Mutational variants of a minibinder against a bacterial DUF1820 family protein

The target was a bacterial protein of the DUF1820 family, possibly a single domain of it, with this sequence: MATIRADFDSYKIWYYSAHPYEALIYVYKEGRYVGRIVFVKDDAAIPENASNPEPSIHYPLSRFEDVVGILRQEKPLYLHLNLANKIGTLATSELEPAGEQEGV

The starting binder was a helical miniprotein of 83 residues: MSASEQLVRLLVENGRRNRALFERYAELVAAGDEDGALSEMVRDLFSQENPEEYMDAYSGVKGVAEADSIRRVFREALRRLAQ

Structure prediction before any mutation:
């Protein structure tokens, strides 16, 4: 009741040239849409994270490259939303080895 | 045309082609599970082969309106499809 978790394995990016949102990332699990990540102008108020009906997690545009970096480098992933405090998280689903991926 | 009216029209067009799906959504609403019906509809629409038109219209409504605007769009689409 207090939290929502949406695991995903793939995504689509919409990077707008002219739109109230700067970018949207739609996330999918096994071909079904499960949530989105929204990017707003850095000087705009960050909309409250919500699930209405799907998890919608909001970031300032300055975080866009970091988020895309996570999407490209990490799996499995999920969106997590605490309904009481509205904290939204992009999270890894499993423990990841520290200091990896040099010399492979 | 408003973002809400654009989305209503797209949902009605989809419902005319996919009557069984929208009848199921209406049944869920009649059983008191409007949130479940709405969730299923969004998942179905965005999981279709060519979801881009729905994604654009949906984000237009959410980008300029409150969460309740999506619910009102959904109700209006169901109302028109019942005619």
């Amino acid at each position: 009741m207090a939290t929502i978790r949406a695991d995903f394995d793939s995504y689509k990016i919409w990077y707008y040239s002219a739109h109230p949102y700067e970018a949207l990332i739609y996330v999918y699990k096994e071909g079904r849409y499960v949530g989105r990540i929204v990017f707003v102008k850095d000087d705009a108020a960050i909309p409250e994270n919500a699930s209405n009906p799907e998890p919608s997690i909001h970031y300032p545009l300055s975080r866009f490259e970091d988020v895309v970096g996570i999407l490209r480098q990490e799996k499995p992933l999920y969106l997590h939303l605490n309904l009481a405090n509205k904290i939204g998280t992009l999270a890894t689903s499993e423990l990841e080895p520290a200091g990896e991926q040099e010399g492979v | 045309m408003s973002a809400s009216e654009q989305l209503v029209r797209l949902l009605v067009e989809n419902g005319r082609r996919n009557r069984a799906l929208f009848e199921r959504y209406a049944e869920l609403v009649a059983a008191g599970d409007e949130d479940g019906a709405l969730s299923e509809m969004v998942r179905d629409l965005f999981s279709q082969e060519n979801p881009e038109e729905y994604m654009d219209a949906y984000s237009g409504v959410k980008g300029v309106a409150e969460a309740d605007s999506i619910r009102r769009v959904f109700r209006e689409a169901l109302r028109r499809l019942a005619q």

The site spanned several target strands, carrying the aromatic residues Trp14, Tyr26, Tyr28 and Tyr33 and the basic residues Lys12, Arg32 and Arg36. It extended into loops that included Tyr16, His19, Pro20 and Tyr21 in one stretch and Asn52, Pro53 and Glu54 in another. All structures and outcomes described here were computed, and none was measured.

The first variant carried Ser59→Tyr in binder helix 4, where the serine only grazed the target's Tyr16, His19, Leu24, Tyr26 and Arg36. Predicted affinity was lower, and the starting design remained the incumbent, the best design so far. The variant could not be placed reliably on the target, perhaps because a tyrosine ring was too large for such an enclosed position.

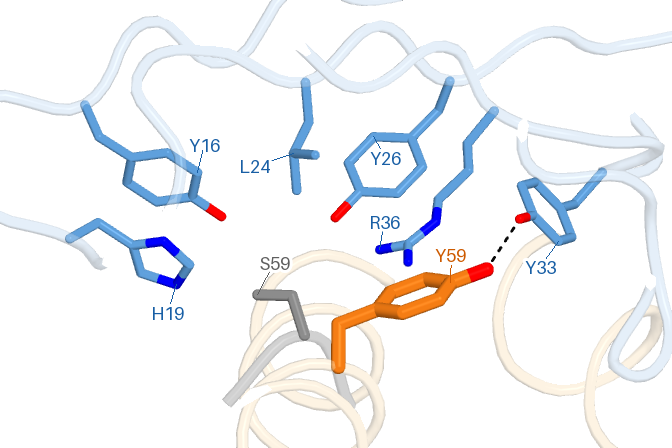
Ser59→Tyr near target Tyr16, His19, Tyr26 and Arg36, with the old side chain in gray, the new one in orange and target residues in blue. Throughout, dashed lines are the polar contacts of just the one model drawn; the text goes by what most predictions agree on, which may be fewer bonds.

Asp56→Phe replaced a helix 4 aspartate that lay against target Trp14. The modelled interface improved, and this variant became the incumbent. Phe56 rested on target Tyr16 and His19, plausible partners for an aromatic ring. Binder Ser39 gained a hydrogen bond to the backbone of target Pro53, binder Tyr58 met the same proline, and binder Ser59 hydrogen-bonded to target His19. These gains apparently outweighed the loss of binder Glu52's salt bridge to target Lys12 and binder Lys62's hydrogen bond to target Asn52.

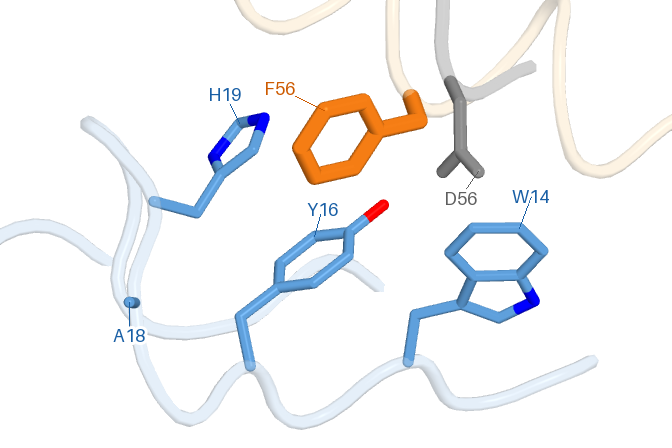
Asp56→Phe with target Trp14, Tyr16 and His19.

Glu52→Asp shortened an acidic helix 4 side chain that touched target Trp14. The mutation was predicted to be damaging and was dropped. Asp52 kept the tryptophan contact and formed a salt bridge with target Lys12, but the contacts just gained by binder Ser39, Tyr58 and Ser59 disappeared. Reaching the lysine with a shorter side chain may have shifted the binder at their expense.

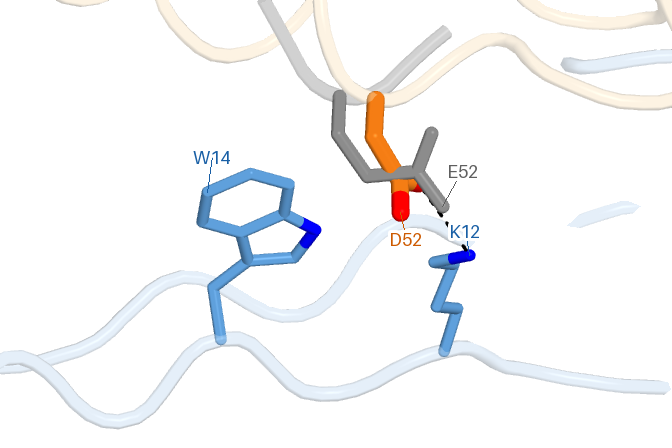
Glu52→Asp beside target Lys12 and Trp14.

In helix 3, Phe46→Asn removed a ring that nestled against target Tyr26 and Tyr33, at a position whose backbone hydrogen-bonded to target Tyr28. The modelled interface deteriorated sharply. No dependable binding mode emerged, and a small polar amide was probably a poor cover for those tyrosines.

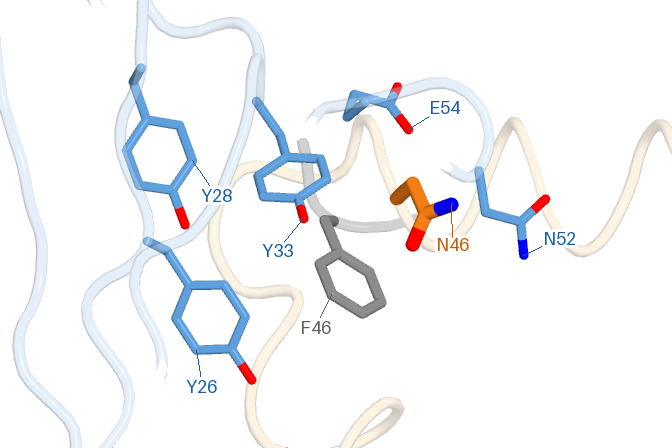
Phe46→Asn among target Tyr26, Tyr28 and Tyr33.

Leu38→Ile and Val42→Tyr were made together in helix 3. Both original residues contacted target Pro53, and the valine also touched target Tyr33. Predicted affinity was far lower, with the binder's placement uncertain. Tyrosine may have crowded the interface, or β-branched isoleucine may have fitted less well, but the effects could not be separated.

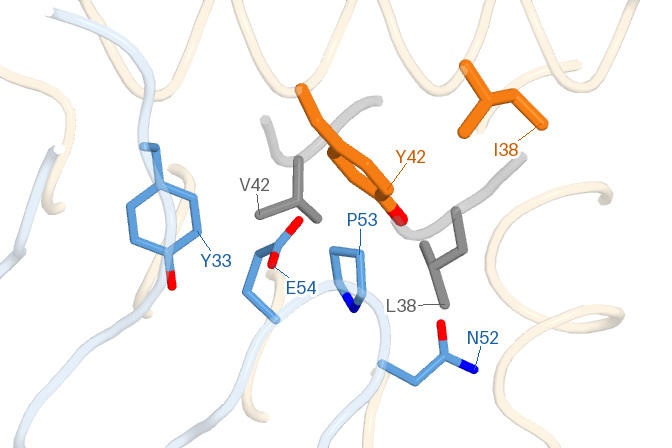
Leu38→Ile and Val42→Tyr with target Tyr33, Asn52 and Pro53.

The next variant combined Ser47→Gln with Glu52→Phe. The serine, in helix 3, had hydrogen-bonded to the backbone of target Tyr33, while the glutamate lay along target Trp14. The pair was predicted to be strongly damaging and gave no trustworthy complex. Glutamine may have been too long to keep the hydrogen bond, although the phenylalanine could equally have been responsible.

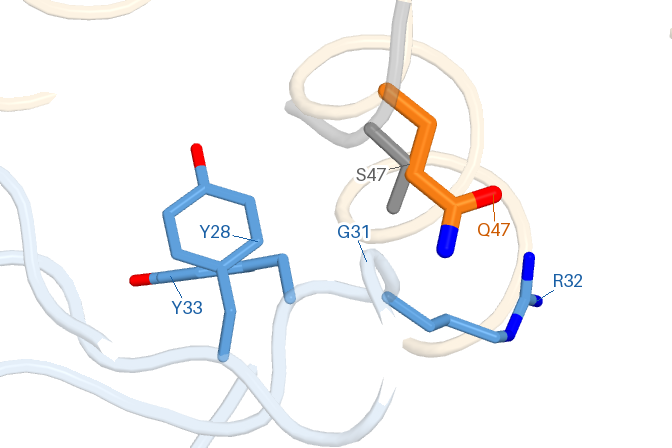
Ser47→Gln near target Arg32 and Tyr33, with the variant superimposed on the earlier design's pose.

Phe46→Leu put an aliphatic side chain in place of the ring that met target Tyr26 and Tyr33. Predicted affinity fell far below the incumbent's, and the docking was unresolved. Since leucine fared badly, as asparagine had, hydrophobicity alone seemed insufficient. The size and flat face of phenylalanine probably mattered.

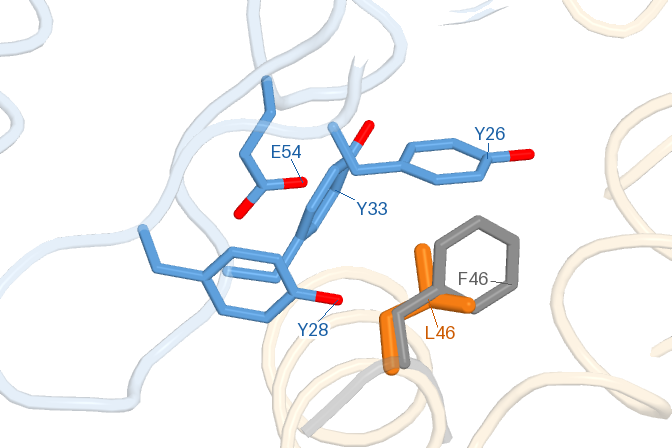
Phe46→Leu with target Tyr26, Tyr28 and Tyr33.

Phe46→Ser was paired with Met55→Asp, changing both that ring and a helix 4 methionine lying across target Trp14 and Tyr26. The modelled interface deteriorated greatly, leaving no credible arrangement to inspect. Small polar or charged groups would be expected to suit this aromatic surface poorly. Because other mutations of binder Phe46 were very damaging alone, the methionine's share remained unknown.

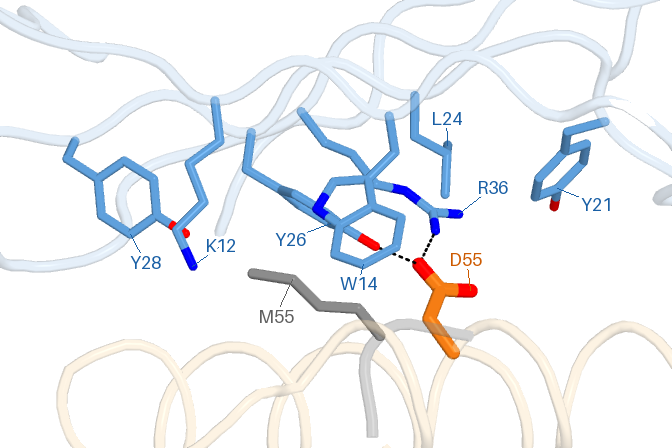
Met55→Asp near target Lys12, Trp14 and Tyr26.

Another variant joined Glu52→Leu to Ser59→Tyr. In the incumbent, the glutamate touched target Trp14, and the serine hydrogen-bonded to target His19 while contacting target Tyr21 and Leu24. Predicted affinity was much lower, and no reliable pose was found. This fitted the earlier suggestion that tyrosine crowded position 59, though the leucine may have added to the cost.

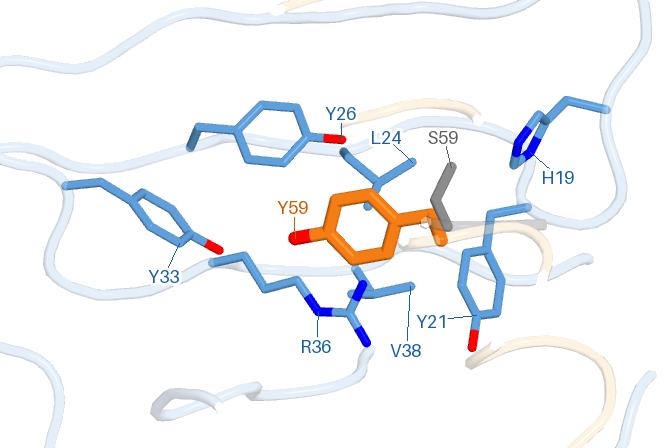
Ser59→Tyr among target His19, Tyr21, Leu24 and Tyr26, with the variant overlaid on the earlier design's pose.

Phe46→Leu and Glu52→Asp were then combined, altering the binder's contacts with target Tyr26 and Tyr33 and with target Trp14, respectively. Together they were predicted to be severely damaging, and the binding geometry was uncertain. Each had been unfavorable alone, and the missing ring was probably enough to explain a loss this large.

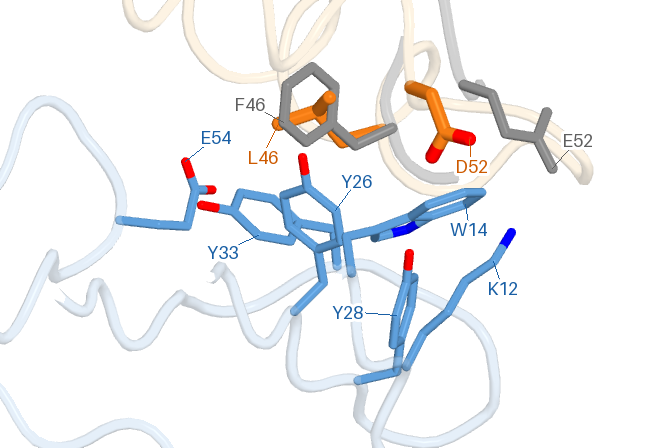
Phe46→Leu and Glu52→Asp with target Lys12, Trp14, Tyr26 and Tyr33.

Leu38→Tyr enlarged the helix 3 residue that leaned on target Pro53. The modelled interface deteriorated markedly, so the Asp56→Phe design remained the incumbent. Without a dependable structure, contacts could not explain the result. Aromatic rings often pair well with proline, but there may have been no room for one here.

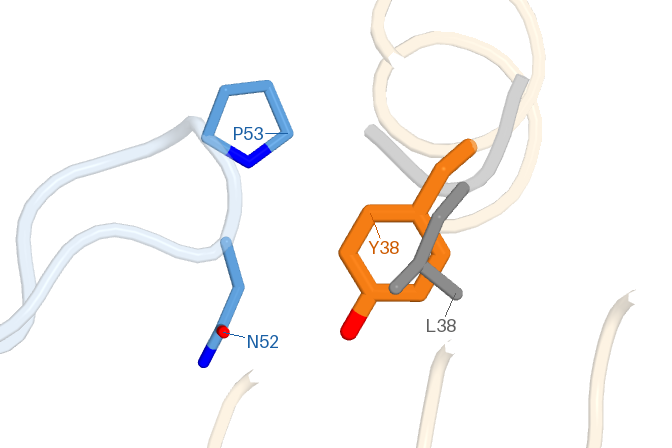
Leu38→Tyr beside target Asn52 and Pro53.

Lys62→Arg changed a helix 4 lysine that had no persistent target contact in the incumbent. Predicted affinity was higher, and the mutation was carried forward alongside Phe56. Arg62 formed a salt bridge with target Glu54 and lay against target Pro53 and Arg36. Its flat guanidinium group can stack on another arginine, and the nearby glutamate probably offset the like charges. Elsewhere, binder Glu52 regained its salt bridge to target Lys12, which binder Met55 now also touched. Binder Phe56 moved from target Tyr16 and His19 to Trp14, and binder Tyr58 left target Pro53.

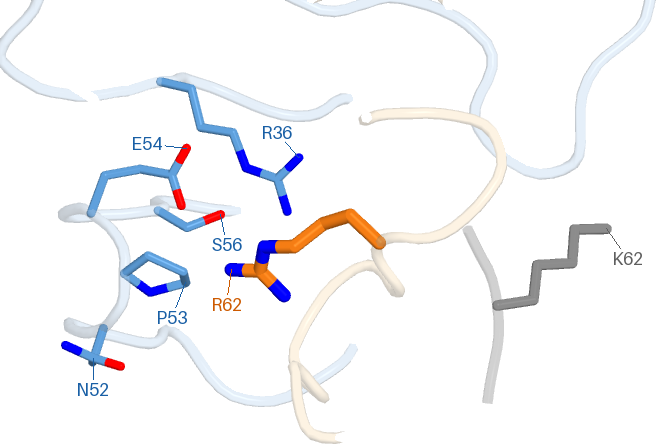
Lys62→Arg with target Arg36, Pro53 and Glu54, the lysine-bearing binder superimposed on the variant's pose.

Arg62→Tyr exchanged that arginine, with its contacts to target Arg36, Pro53 and Glu54, for a neutral ring. The modelled interface deteriorated, and arginine was retained. Tyr62 lay instead against target His19, Pro20 and Tyr21, while binder Ser59 and Val64 lost contacts with target Tyr21 and binder Gly63 lost its backbone hydrogen bond to target Arg36. The new packing apparently did not repay these losses and that of the salt bridge.

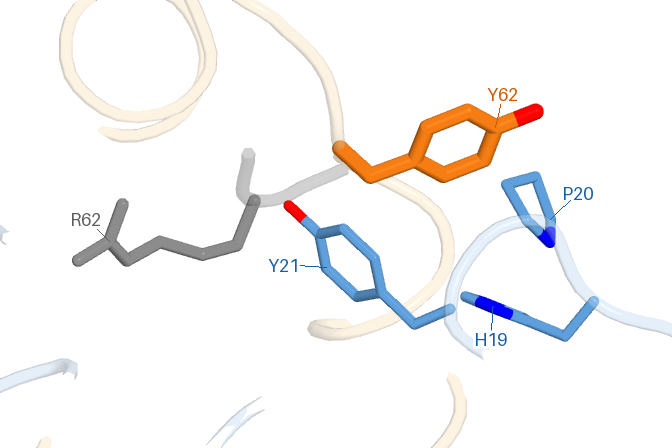
Arg62→Tyr with target His19, Pro20 and Tyr21, the arginine-bearing binder superimposed on the variant's pose.

Tyr58→His altered a helix 4 residue that hydrogen-bonded to target Glu54. The mutation was predicted to be highly damaging, and the binder could not be positioned with confidence. The shorter histidine may have been unable to reach the glutamate or fill the same space.

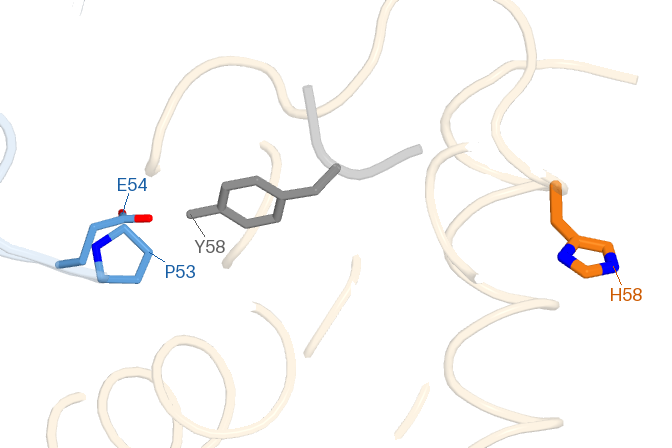
Tyr58→His near target Pro53 and Glu54, with the variant overlaid on the earlier design's pose.

Phe56→Asp, a return to the starting residue, came together with Gly63→Ala, also in helix 4. The phenylalanine had rested on target Trp14, and the glycine backbone had hydrogen-bonded to target Arg36. The combination was predicted to be advantageous and became the incumbent. Asp56 still touched the tryptophan, while Ala63 fitted against target Pro20 and Tyr21. The backbones of binder Arg62 and Ala63 hydrogen-bonded to that tyrosine, and binder Tyr58 returned to target Pro53, although binder Ser59 and Val64 gave up contacts. Alanine may have steadied the helix and filled a small gap, but neither mutation was tested alone in this background.

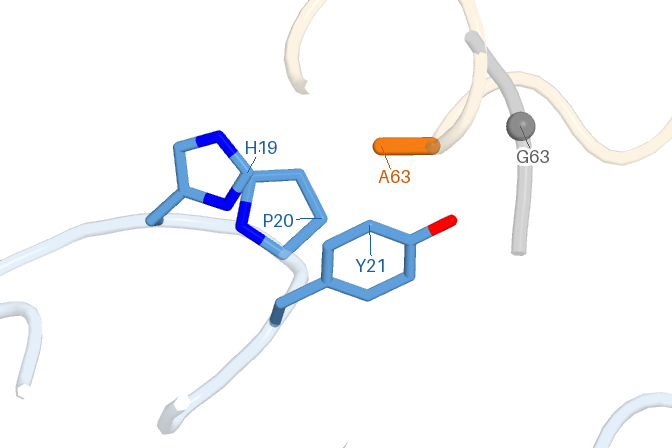
Gly63→Ala beside target His19, Pro20 and Tyr21.

Gly60→Thr added a side chain to helix 4 where the glycine only brushed target His19. Predicted affinity was far lower, and the incumbent stood. No convincing complex was obtained. A β-branched residue may have obstructed the close approach to the target loop or strained the helix.

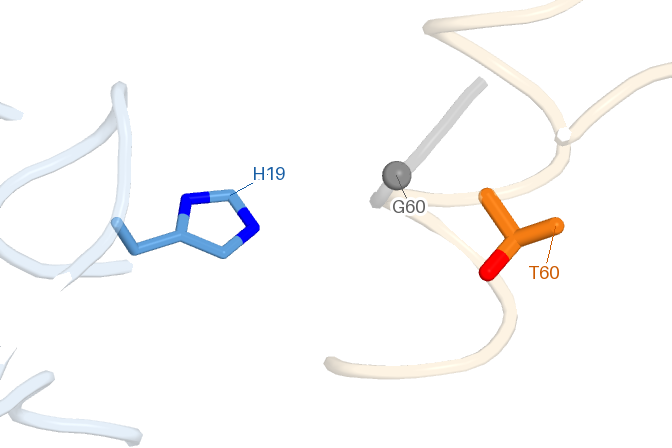
Gly60→Thr near target His19, with the variant superimposed on the earlier design's pose.

The best design overall was the Phe56→Asp, Gly63→Ala variant, which differed from the start only by Lys62→Arg and Gly63→Ala. Its interface was confidently modelled, and its predicted affinity was far higher than that of the start. Its sequence was: MSASEQLVRLLVENGRRNRALFERYAELVAAGDEDGALSEMVRDLFSQENPEEYMDAYSGVRAVAEADSIRRVFREALRRLAQ

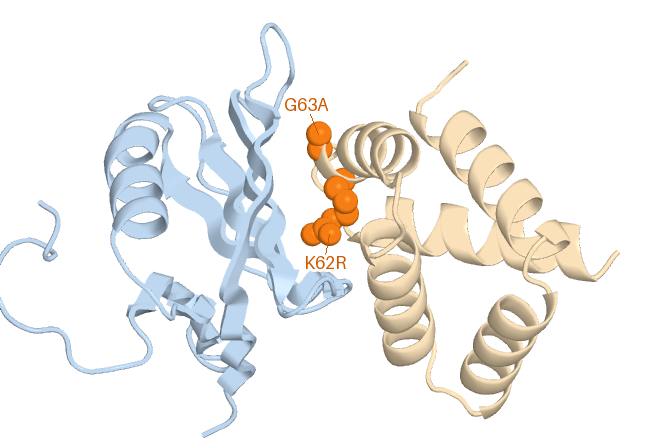
The whole final complex, with the target in pale blue, the binder in pale orange and the side chains from Lys62→Arg and Gly63→Ala as orange spheres.

The predictions favored a binder that covered the target's aromatic strands with helices 3 and 4. Binder Phe46 supplied a ring against target Tyr26 and Tyr33, and binder Met55 laid a flexible nonpolar chain over target Trp14 and Tyr26. Binder Leu38, Val42, Tyr58 and Ile70 gathered around target Pro53, with the tyrosine also hydrogen-bonding to target Glu54. Charges were paired: binder Asp44 with target Arg32, binder Glu52 with target Lys12, and binder Arg62 with target Glu54. Glutamate was preferred to aspartate at binder position 52, and arginine to lysine or tyrosine at 62, while position 56 accommodated aspartate or phenylalanine in different backgrounds.

Near the target's His19 loop, the predictions favored small binder residues, namely Ser59, Gly60 and, in combination with Asp56, Ala63. They argued against removing the ring at binder position 46, replacing Tyr58 with histidine, and adding bulk at 38, 59, 60 or possibly 42, even where the existing residue made only light contact.